The target is PhnG, a predicted C-P lyase subunit from Desulfobacteraceae: MEIKKTTRKKWMELLATASLKDLKTAQKNLNAEIDYEYIVKPETGMLMVQARADGSHSRFHLGEMSVSKCVLKVQEQYIGYAMTAGSDPAHSELAALFDGLLQTPEYHDVIKTNLINKLAEKQIKKDIKLEQEVAETRVEFFTLKRGE

The starting design is an 81-residue minibinder: GLSPEEREIFEAAELAAYAFYGQLKKKGISPSELESAKKTVKADFKAFLRPIIEAGENSEEVYEASEELLDKIDELFSEEQ

Structure prediction before any mutation:
């Protein structure tokens, strides 16, 4: 296969921001057992360093800077890699799994059609909504400056 | 040069860092939080890459690829990019 870096970068970005529910639904809809092994088991990295390092292993992230990661090898060949903000190792595992599956000849088209394209559509709608909210804020800001 | 698997791993790591950065940008992360994220991401990649670097210890290409990845992470998380 010839999967361009820009194409893979895009689906990795979509998978990283997808909801866990959408990823779990997509996994169930595959209706297949996927052969994969872990290179890095799903885990959450510490991003917020607390002063207490003396044996407090419940130092679960306390802010927005937690990172969840998973790296796996699909079908003994394709490296799936995910890094997502937050404390959600299950999300990172599914994102890594789909990154790997998208590289396979067997699953590329079905996952692109049934998951990636839908995630892209959701992201476009979200971006449009955010742009409208920013434009409304900018208009309000200019109005206040002029009125004062 | 790099084995096919080593090349795949470094490429995947680079793209994952780009995707993570994109997620942080959409969340509106502050400059101080971005600096903290950079340190965390670099530490995480160093820990992930350590066994690969140790296995390819006699290969200058593996070491150089790891340093290039860390430099790309620095550049990606730069406020001036």
């Amino acid at each position: 296969m010839e999967i361009k870096k820009t194409t893979r970068k895009k689906w990795m970005e979509l998978l990283a921001t997808a909801s866990l529910k959408d990823l779990k639904t997509a996994q169930k809809n595959l209706n297949a057992e996927i052969d994969y092994e872990y290179i890095v088991k799903p885990e959450t990295g510490m991003l917020m360093v607390q002063a207490r390092a003396d044996g407090s292993h419940s130092r679960f992230h306390l802010g927005e800077m937690s990172v969840s990661k998973c790296v796996l090898k699909v079908q003994e060949q394709y490296i799936g890699y995910a890094m997502t903000a937050g404390s959600d190792p299950a999300h990172s595992e599914l994102a890594a799994l789909f990154d790997g599956l998208l590289q396979t000849p067997e699953y590329h088209d079905v996952i692109k059609t049934n998951l990636i394209n839908k995630l892209a559509e959701k992201q476009i709608k979200k971006d449009i909504k955010l742009e409208q909210e920013v434009a409304e804020t900018r208009v309000e800001f200019f109005t206040l400056k002029r009125g004062e | 040069g790099l084995s096919p698997e080593e090349r795949e791993i470094f490429e995947a790591a680079e793209l994952a860092a780009y995707a993570f950065y994109g997620q942080l940008k959409k969340k509106g992360i502050s400059p101080s939080e971005l600096e903290s994220a950079k340190k965390t991401v670099k530490a995480d990649f160093k820990a992930f890459l350590r066994p690969i670097i140790e296995a390819g210890e006699n290969s200058e290409e593996v070491y150089e690829a790891s340093e290039e990845l860390l430099d790309k992470i620095d550049e990606l998380f730069s406020e001036e990019q």

The site is a sheet flanked by helices. The binder's first helix lays A12, A13 and A16 against target Y81, and F20 against target V67 and M83. Its second helix brings F48 to the same tyrosine and pairs D44 with target K69. Every structure and outcome here is computed, with nothing measured.

Once K26R is introduced, the predicted interaction strengthens greatly. The lysine, on the first helix, already hydrogen-bonds to target Q123. Arginine keeps that bond, rests against Q123 and adds a salt bridge to target D127, probably because its broad guanidinium can serve both partners. This becomes the working design.

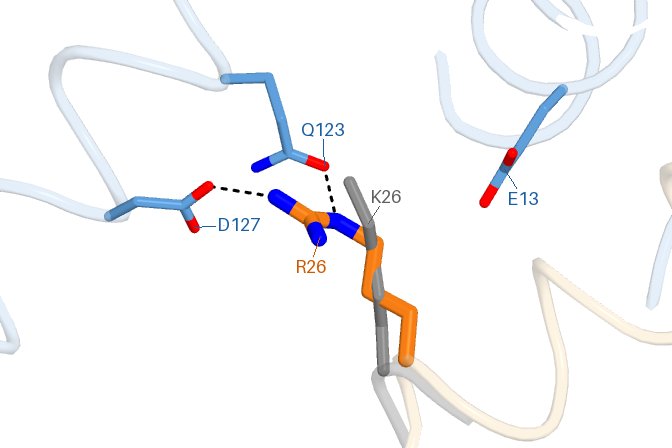
K26R near target E13, Q123 and D127, with the old side chain gray, the new one orange and target residues blue. The close-ups each come from a single predicted structure, whose polar contacts are dashed; the description keeps to bonds found in a majority of the models.

The modelled interaction between the target and the A13W+R26L+F48W variant suffers badly, and no reliable pose emerges. Leucine cannot keep the salt bridge to target D127, and two tryptophans may crowd target Y81, but their effects cannot be separated.

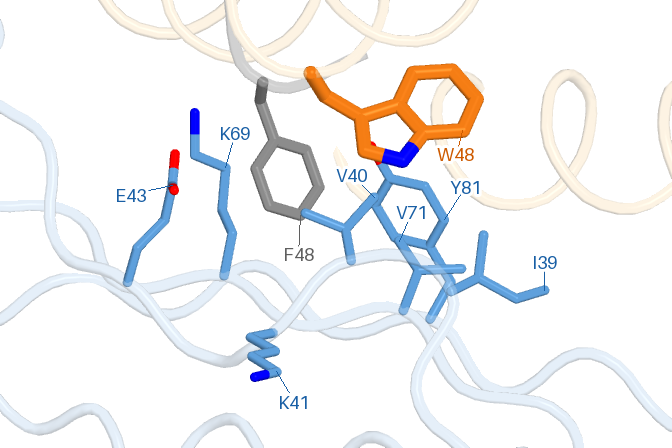
F48W laid onto the earlier pose, near target V40, V71 and Y81.

Grafting A19N+F20T+D44E onto the working design greatly loosens its predicted grip. Binder N19 and E44 gain hydrogen bonds to the target backbone, at K9 and M46 respectively. Threonine, however, only grazes target L47 and M83, where the phenylalanine covered both along with V67 and A85. That lost packing plausibly outweighs the new bonds.

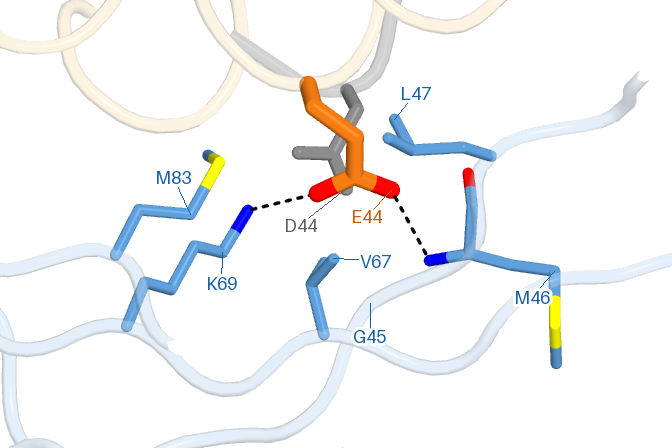
D44E near target G45, M46, L47 and K69.

By the model's reckoning, the T40Q variant is a weaker binder than the working design. The threonine, on the second helix, touches target M48 and hydrogen-bonds to its backbone. The longer glutamine lies against target L47 instead, and the missing bond is the likely cost.

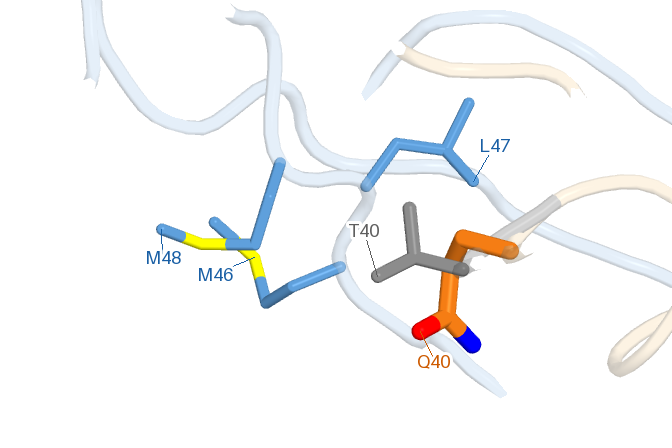
T40Q near target M46, L47 and M48.

Once D44H is introduced, the computed interaction persists essentially unaltered. The salt bridge to target K69 goes, but histidine nestles against target G45, M46, V67 and M83 and bonds to the M46 backbone. It looks like an even trade, and the working design keeps its aspartate.

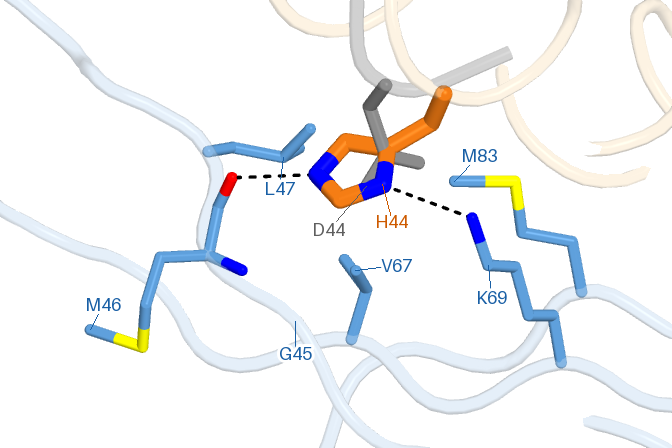
D44H near target M46, V67, K69 and M83.

The predicted interaction of the A13G variant with the target suffers severely. Alanine's methyl sits against target Y81, which glycine hardly reaches. Glycine also favors helices poorly, so both packing and helix stability may be affected.

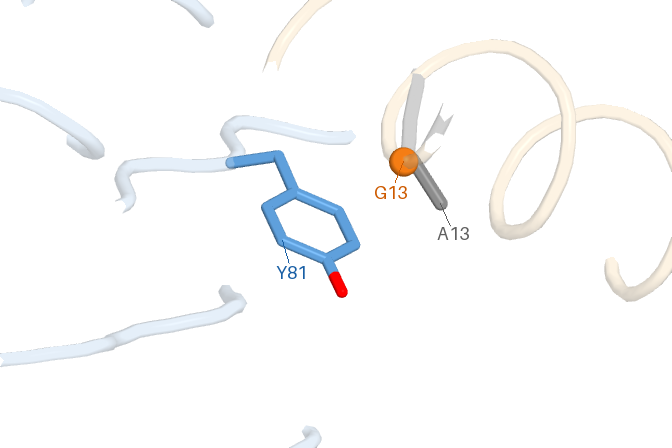
A13G beside target Y81.

Putting S36Y into the working design loosens its modelled grip. This second-helix serine touches target Q50 and hydrogen-bonds to its backbone. Tyrosine gives that up for contact with target H61, presumably because its hydroxyl sits too far out to replace serine's.

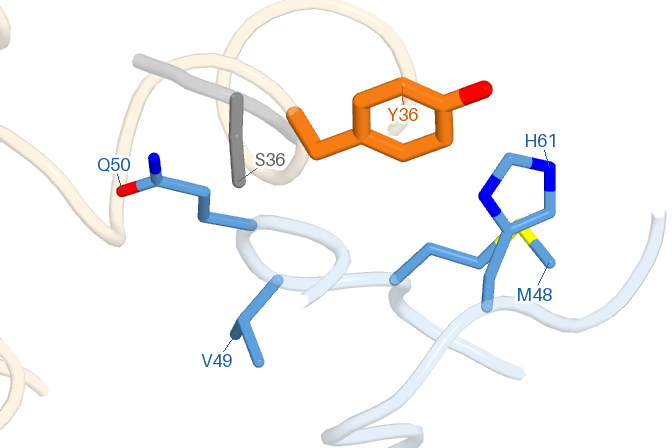
S36Y near target Q50 and H61.

By the model's reckoning, R26V+E33G+F45R makes a far weaker binder, with no dependable placement on the target. The changes remove the side chains that met target D127 and V49, and put a charge where phenylalanine lay against target M83. Any of these could contribute.

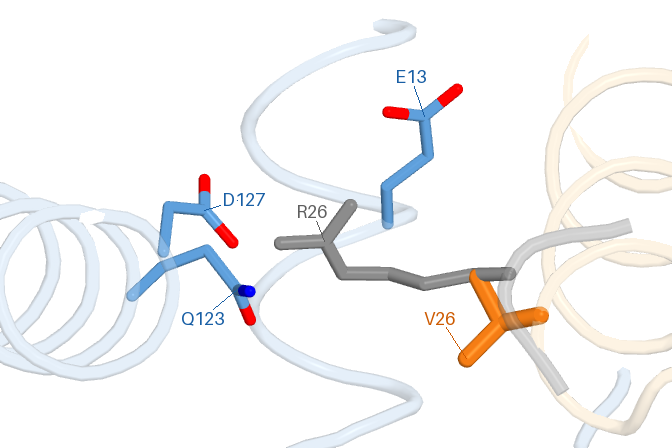
R26V near target E13, Q123 and D127.

Once A16I+F20W+D44Y is introduced, the predicted interaction weakens sharply and the pose becomes uncertain. The original residues meet target Y81, the patch around M83, and K69, respectively. Every replacement is larger, so overcrowding against the sheet is a reasonable guess.

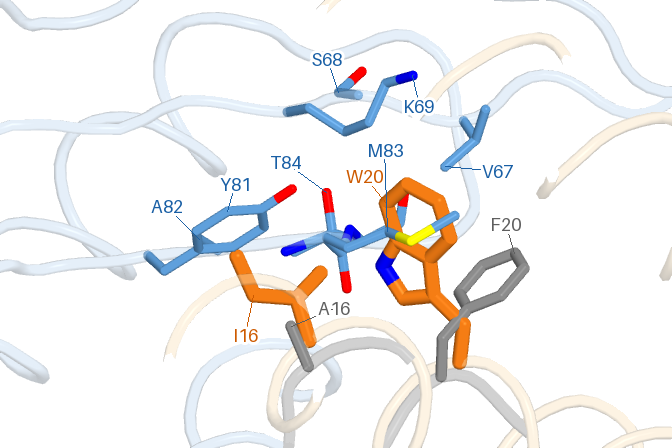
F20W and A16I laid onto the earlier pose, near target V67, Y81 and M83.

The computed interaction between the target and the S36Q variant suffers heavily. Glutamine touches target V49 and Q50 but, like tyrosine, forfeits the backbone hydrogen bond. Binder T40 and V41 also lose their packing against target M48 and L47, suggesting that a longer side chain disturbs how this helix meets the strand.

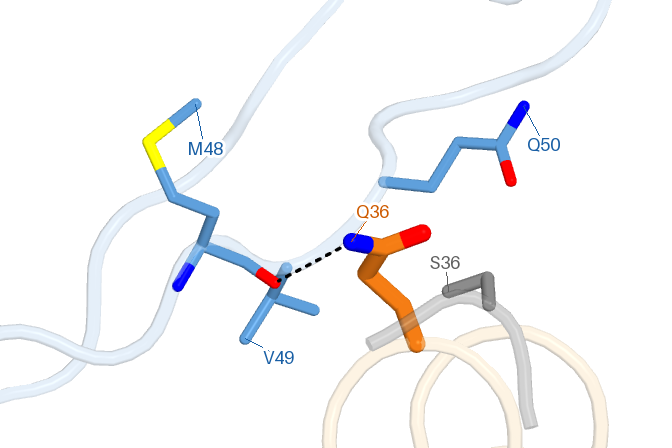
S36Q near target M48, V49 and Q50.

Grafting A12Y onto the working design drastically loosens its predicted grip. Alanine fits against target Y81, where there is probably no room for another ring, though the variant gives no trustworthy pose to confirm this.

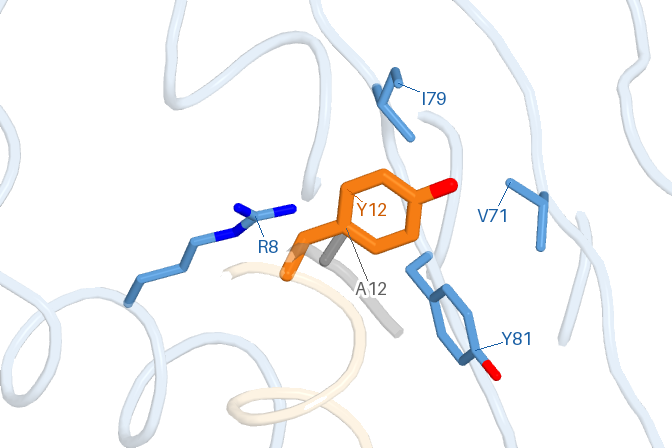
A12Y near target R8, I79 and Y81.

The F20V variant is, by the model's reckoning, a much weaker binder, and its placement is unresolved. Valine is still hydrophobic, but seems too short to span target L47, V67, M83 and A85 as the ring does. The earlier trial with threonine here fits that reading.

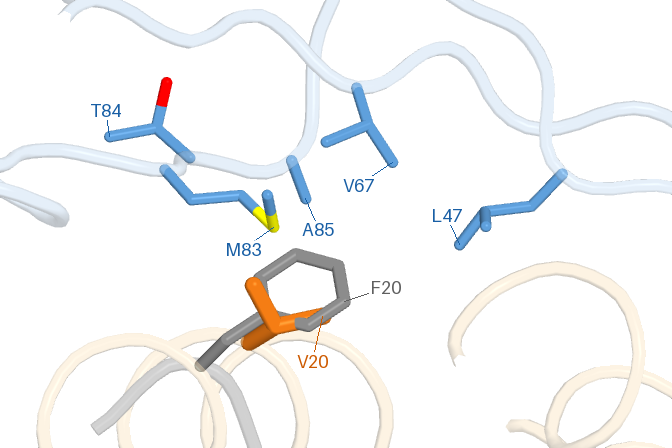
F20V near target L47, V67, M83 and A85.

With A12N introduced, the modelled interaction weakens greatly, again without a reliable pose. Asparagine brings extra bulk and a polar amide to where a methyl met target Y81. Taken with the tyrosine trial, this suggests a tight space suited to alanine.

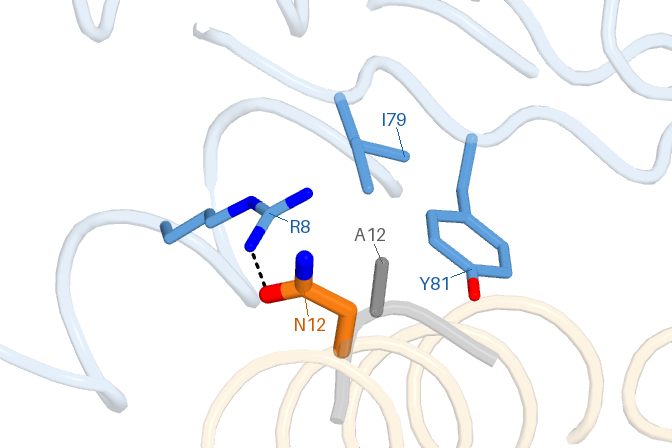
A12N near target R8, I79 and Y81.

The predicted interaction between the target and the A13F+A16K+F48E variant suffers badly. All three original residues touch target Y81, and their replacements would surround it with a bulky ring and two charges. No convincing complex is found, so the blame cannot be apportioned.

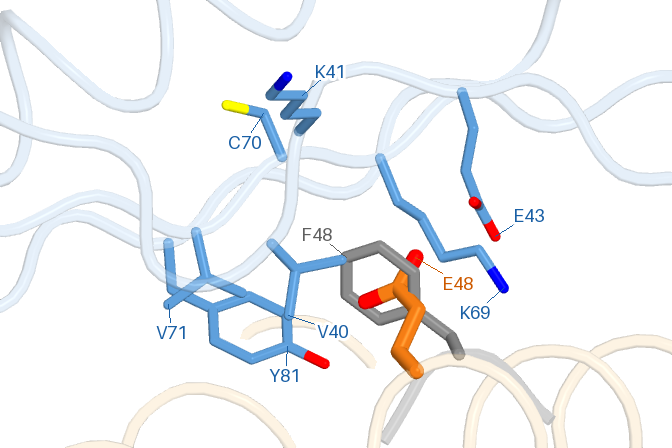
F48E laid onto the earlier pose, near target V40, K69, V71 and Y81.

Adding A13E+G22M+K27R to the working design greatly loosens its computed grip. The new glutamate forms a salt bridge with target K69 and a hydrogen bond with Y81, and the methionine reaches target E13. Meanwhile, binder R27 only brushes target A85, and binder F20 leaves target L47. Burying a carboxylate may cost more than its bonds repay, though this trial does not isolate it.

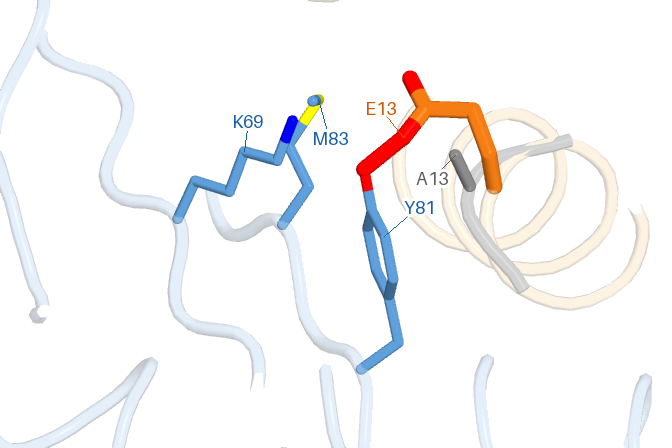
A13E near target K69, Y81 and M83.

By the model's reckoning, the Q23V+K27G+F48M variant is a stronger binder than the working design. Valine trades glutamine's hydrogen bonds to the target backbone at M83 and A85 for packing against target E13 and T17. Glycine gives up lysine's contact with A85. Methionine stays on target Y81 while exchanging V40 and V71 for K69, and binder E33 gains a bond to the backbone of target R52. The helices may seat better overall, but no single change can take the credit. All three are carried forward.

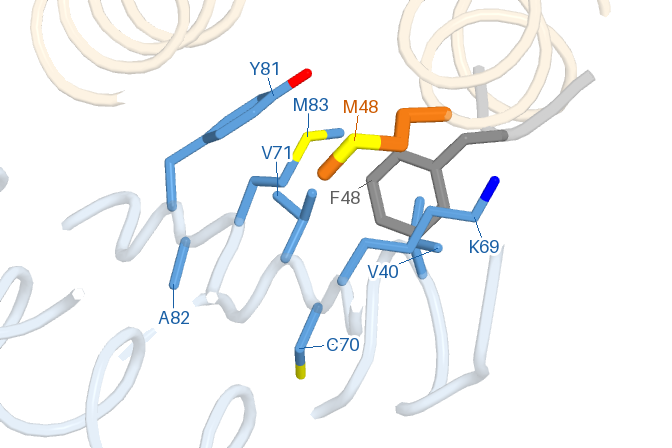
F48M near target V40, K69, V71 and Y81.

Once I29F+T40Q+D44H is introduced into this new working design, the predicted interaction stays about the same. In the binder's loop, phenylalanine keeps target V49 and adds M65, R138, F141 and F142. Glutamine this time preserves the backbone bond to target M48, while histidine replaces the salt bridge with hydrogen bonds to target K69 and the M46 backbone. The broader contact brings no clear gain, and the changes are not kept.

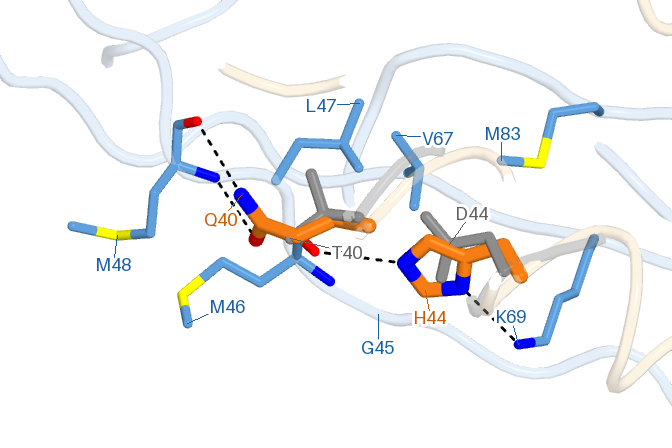
D44H and T40Q near target M46, M48, K69 and M83.

The modelled interaction between the target and the I29F+T40Q+E80D variant suffers greatly. Here phenylalanine reaches only target V49 and M65, and glutamine loses the bond to target M48, as it did alone. Binder position 80 makes no lasting contact with either side chain. The lost bond may contribute, but the contacts do not explain so large a drop.

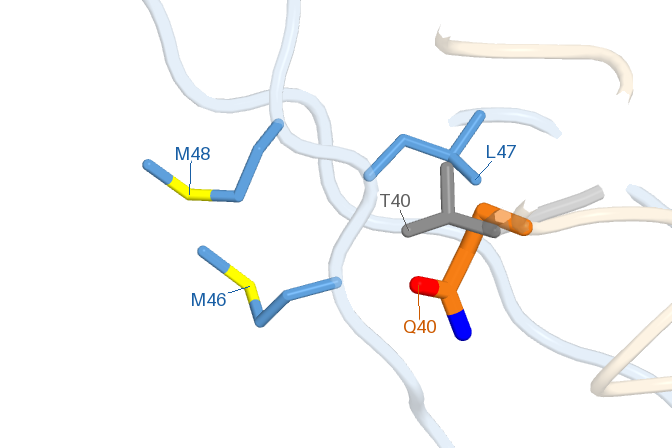
T40Q beside target M46, L47 and M48.

The best design overall carries Q23V+K26R+K27G+F48M and is predicted, with a confident interface, to bind far better than the start: GLSPEEREIFEAAELAAYAFYGVLKRGGISPSELESAKKTVKADFKAMLRPIIEAGENSEEVYEASEELLDKIDELFSEEQ

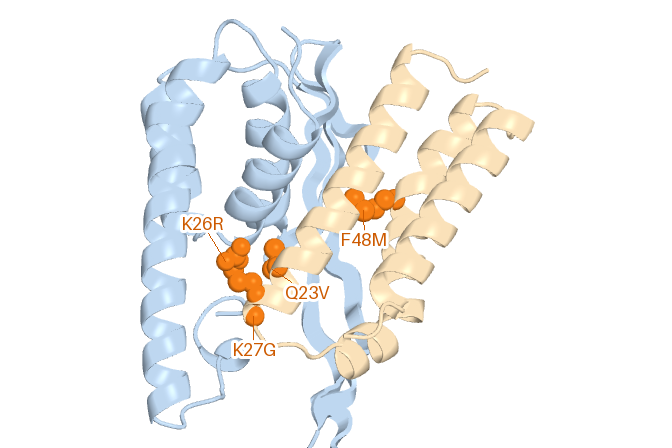
The final complex, with the target pale blue, the binder pale orange and side chains that differ from the start as orange spheres.

The predictions favor a first helix with small alanines at 12 and 13 against target Y81, and probably at 16, which was never changed alone. They also favor phenylalanine at 20 over target L47, V67 and M83, and arginine at 26 to engage target Q123 and D127. On the second helix, short hydroxyl side chains at 36 and 40 suit the target backbone at Q50 and M48, while 44 accepts aspartate or histidine. Binder V23, G27 and M48 are favored as a set. The things to avoid are bulk, charge or glycine in the alanine patch, a small residue at 20, and longer side chains that sacrifice the backbone bonds at 36 and 40.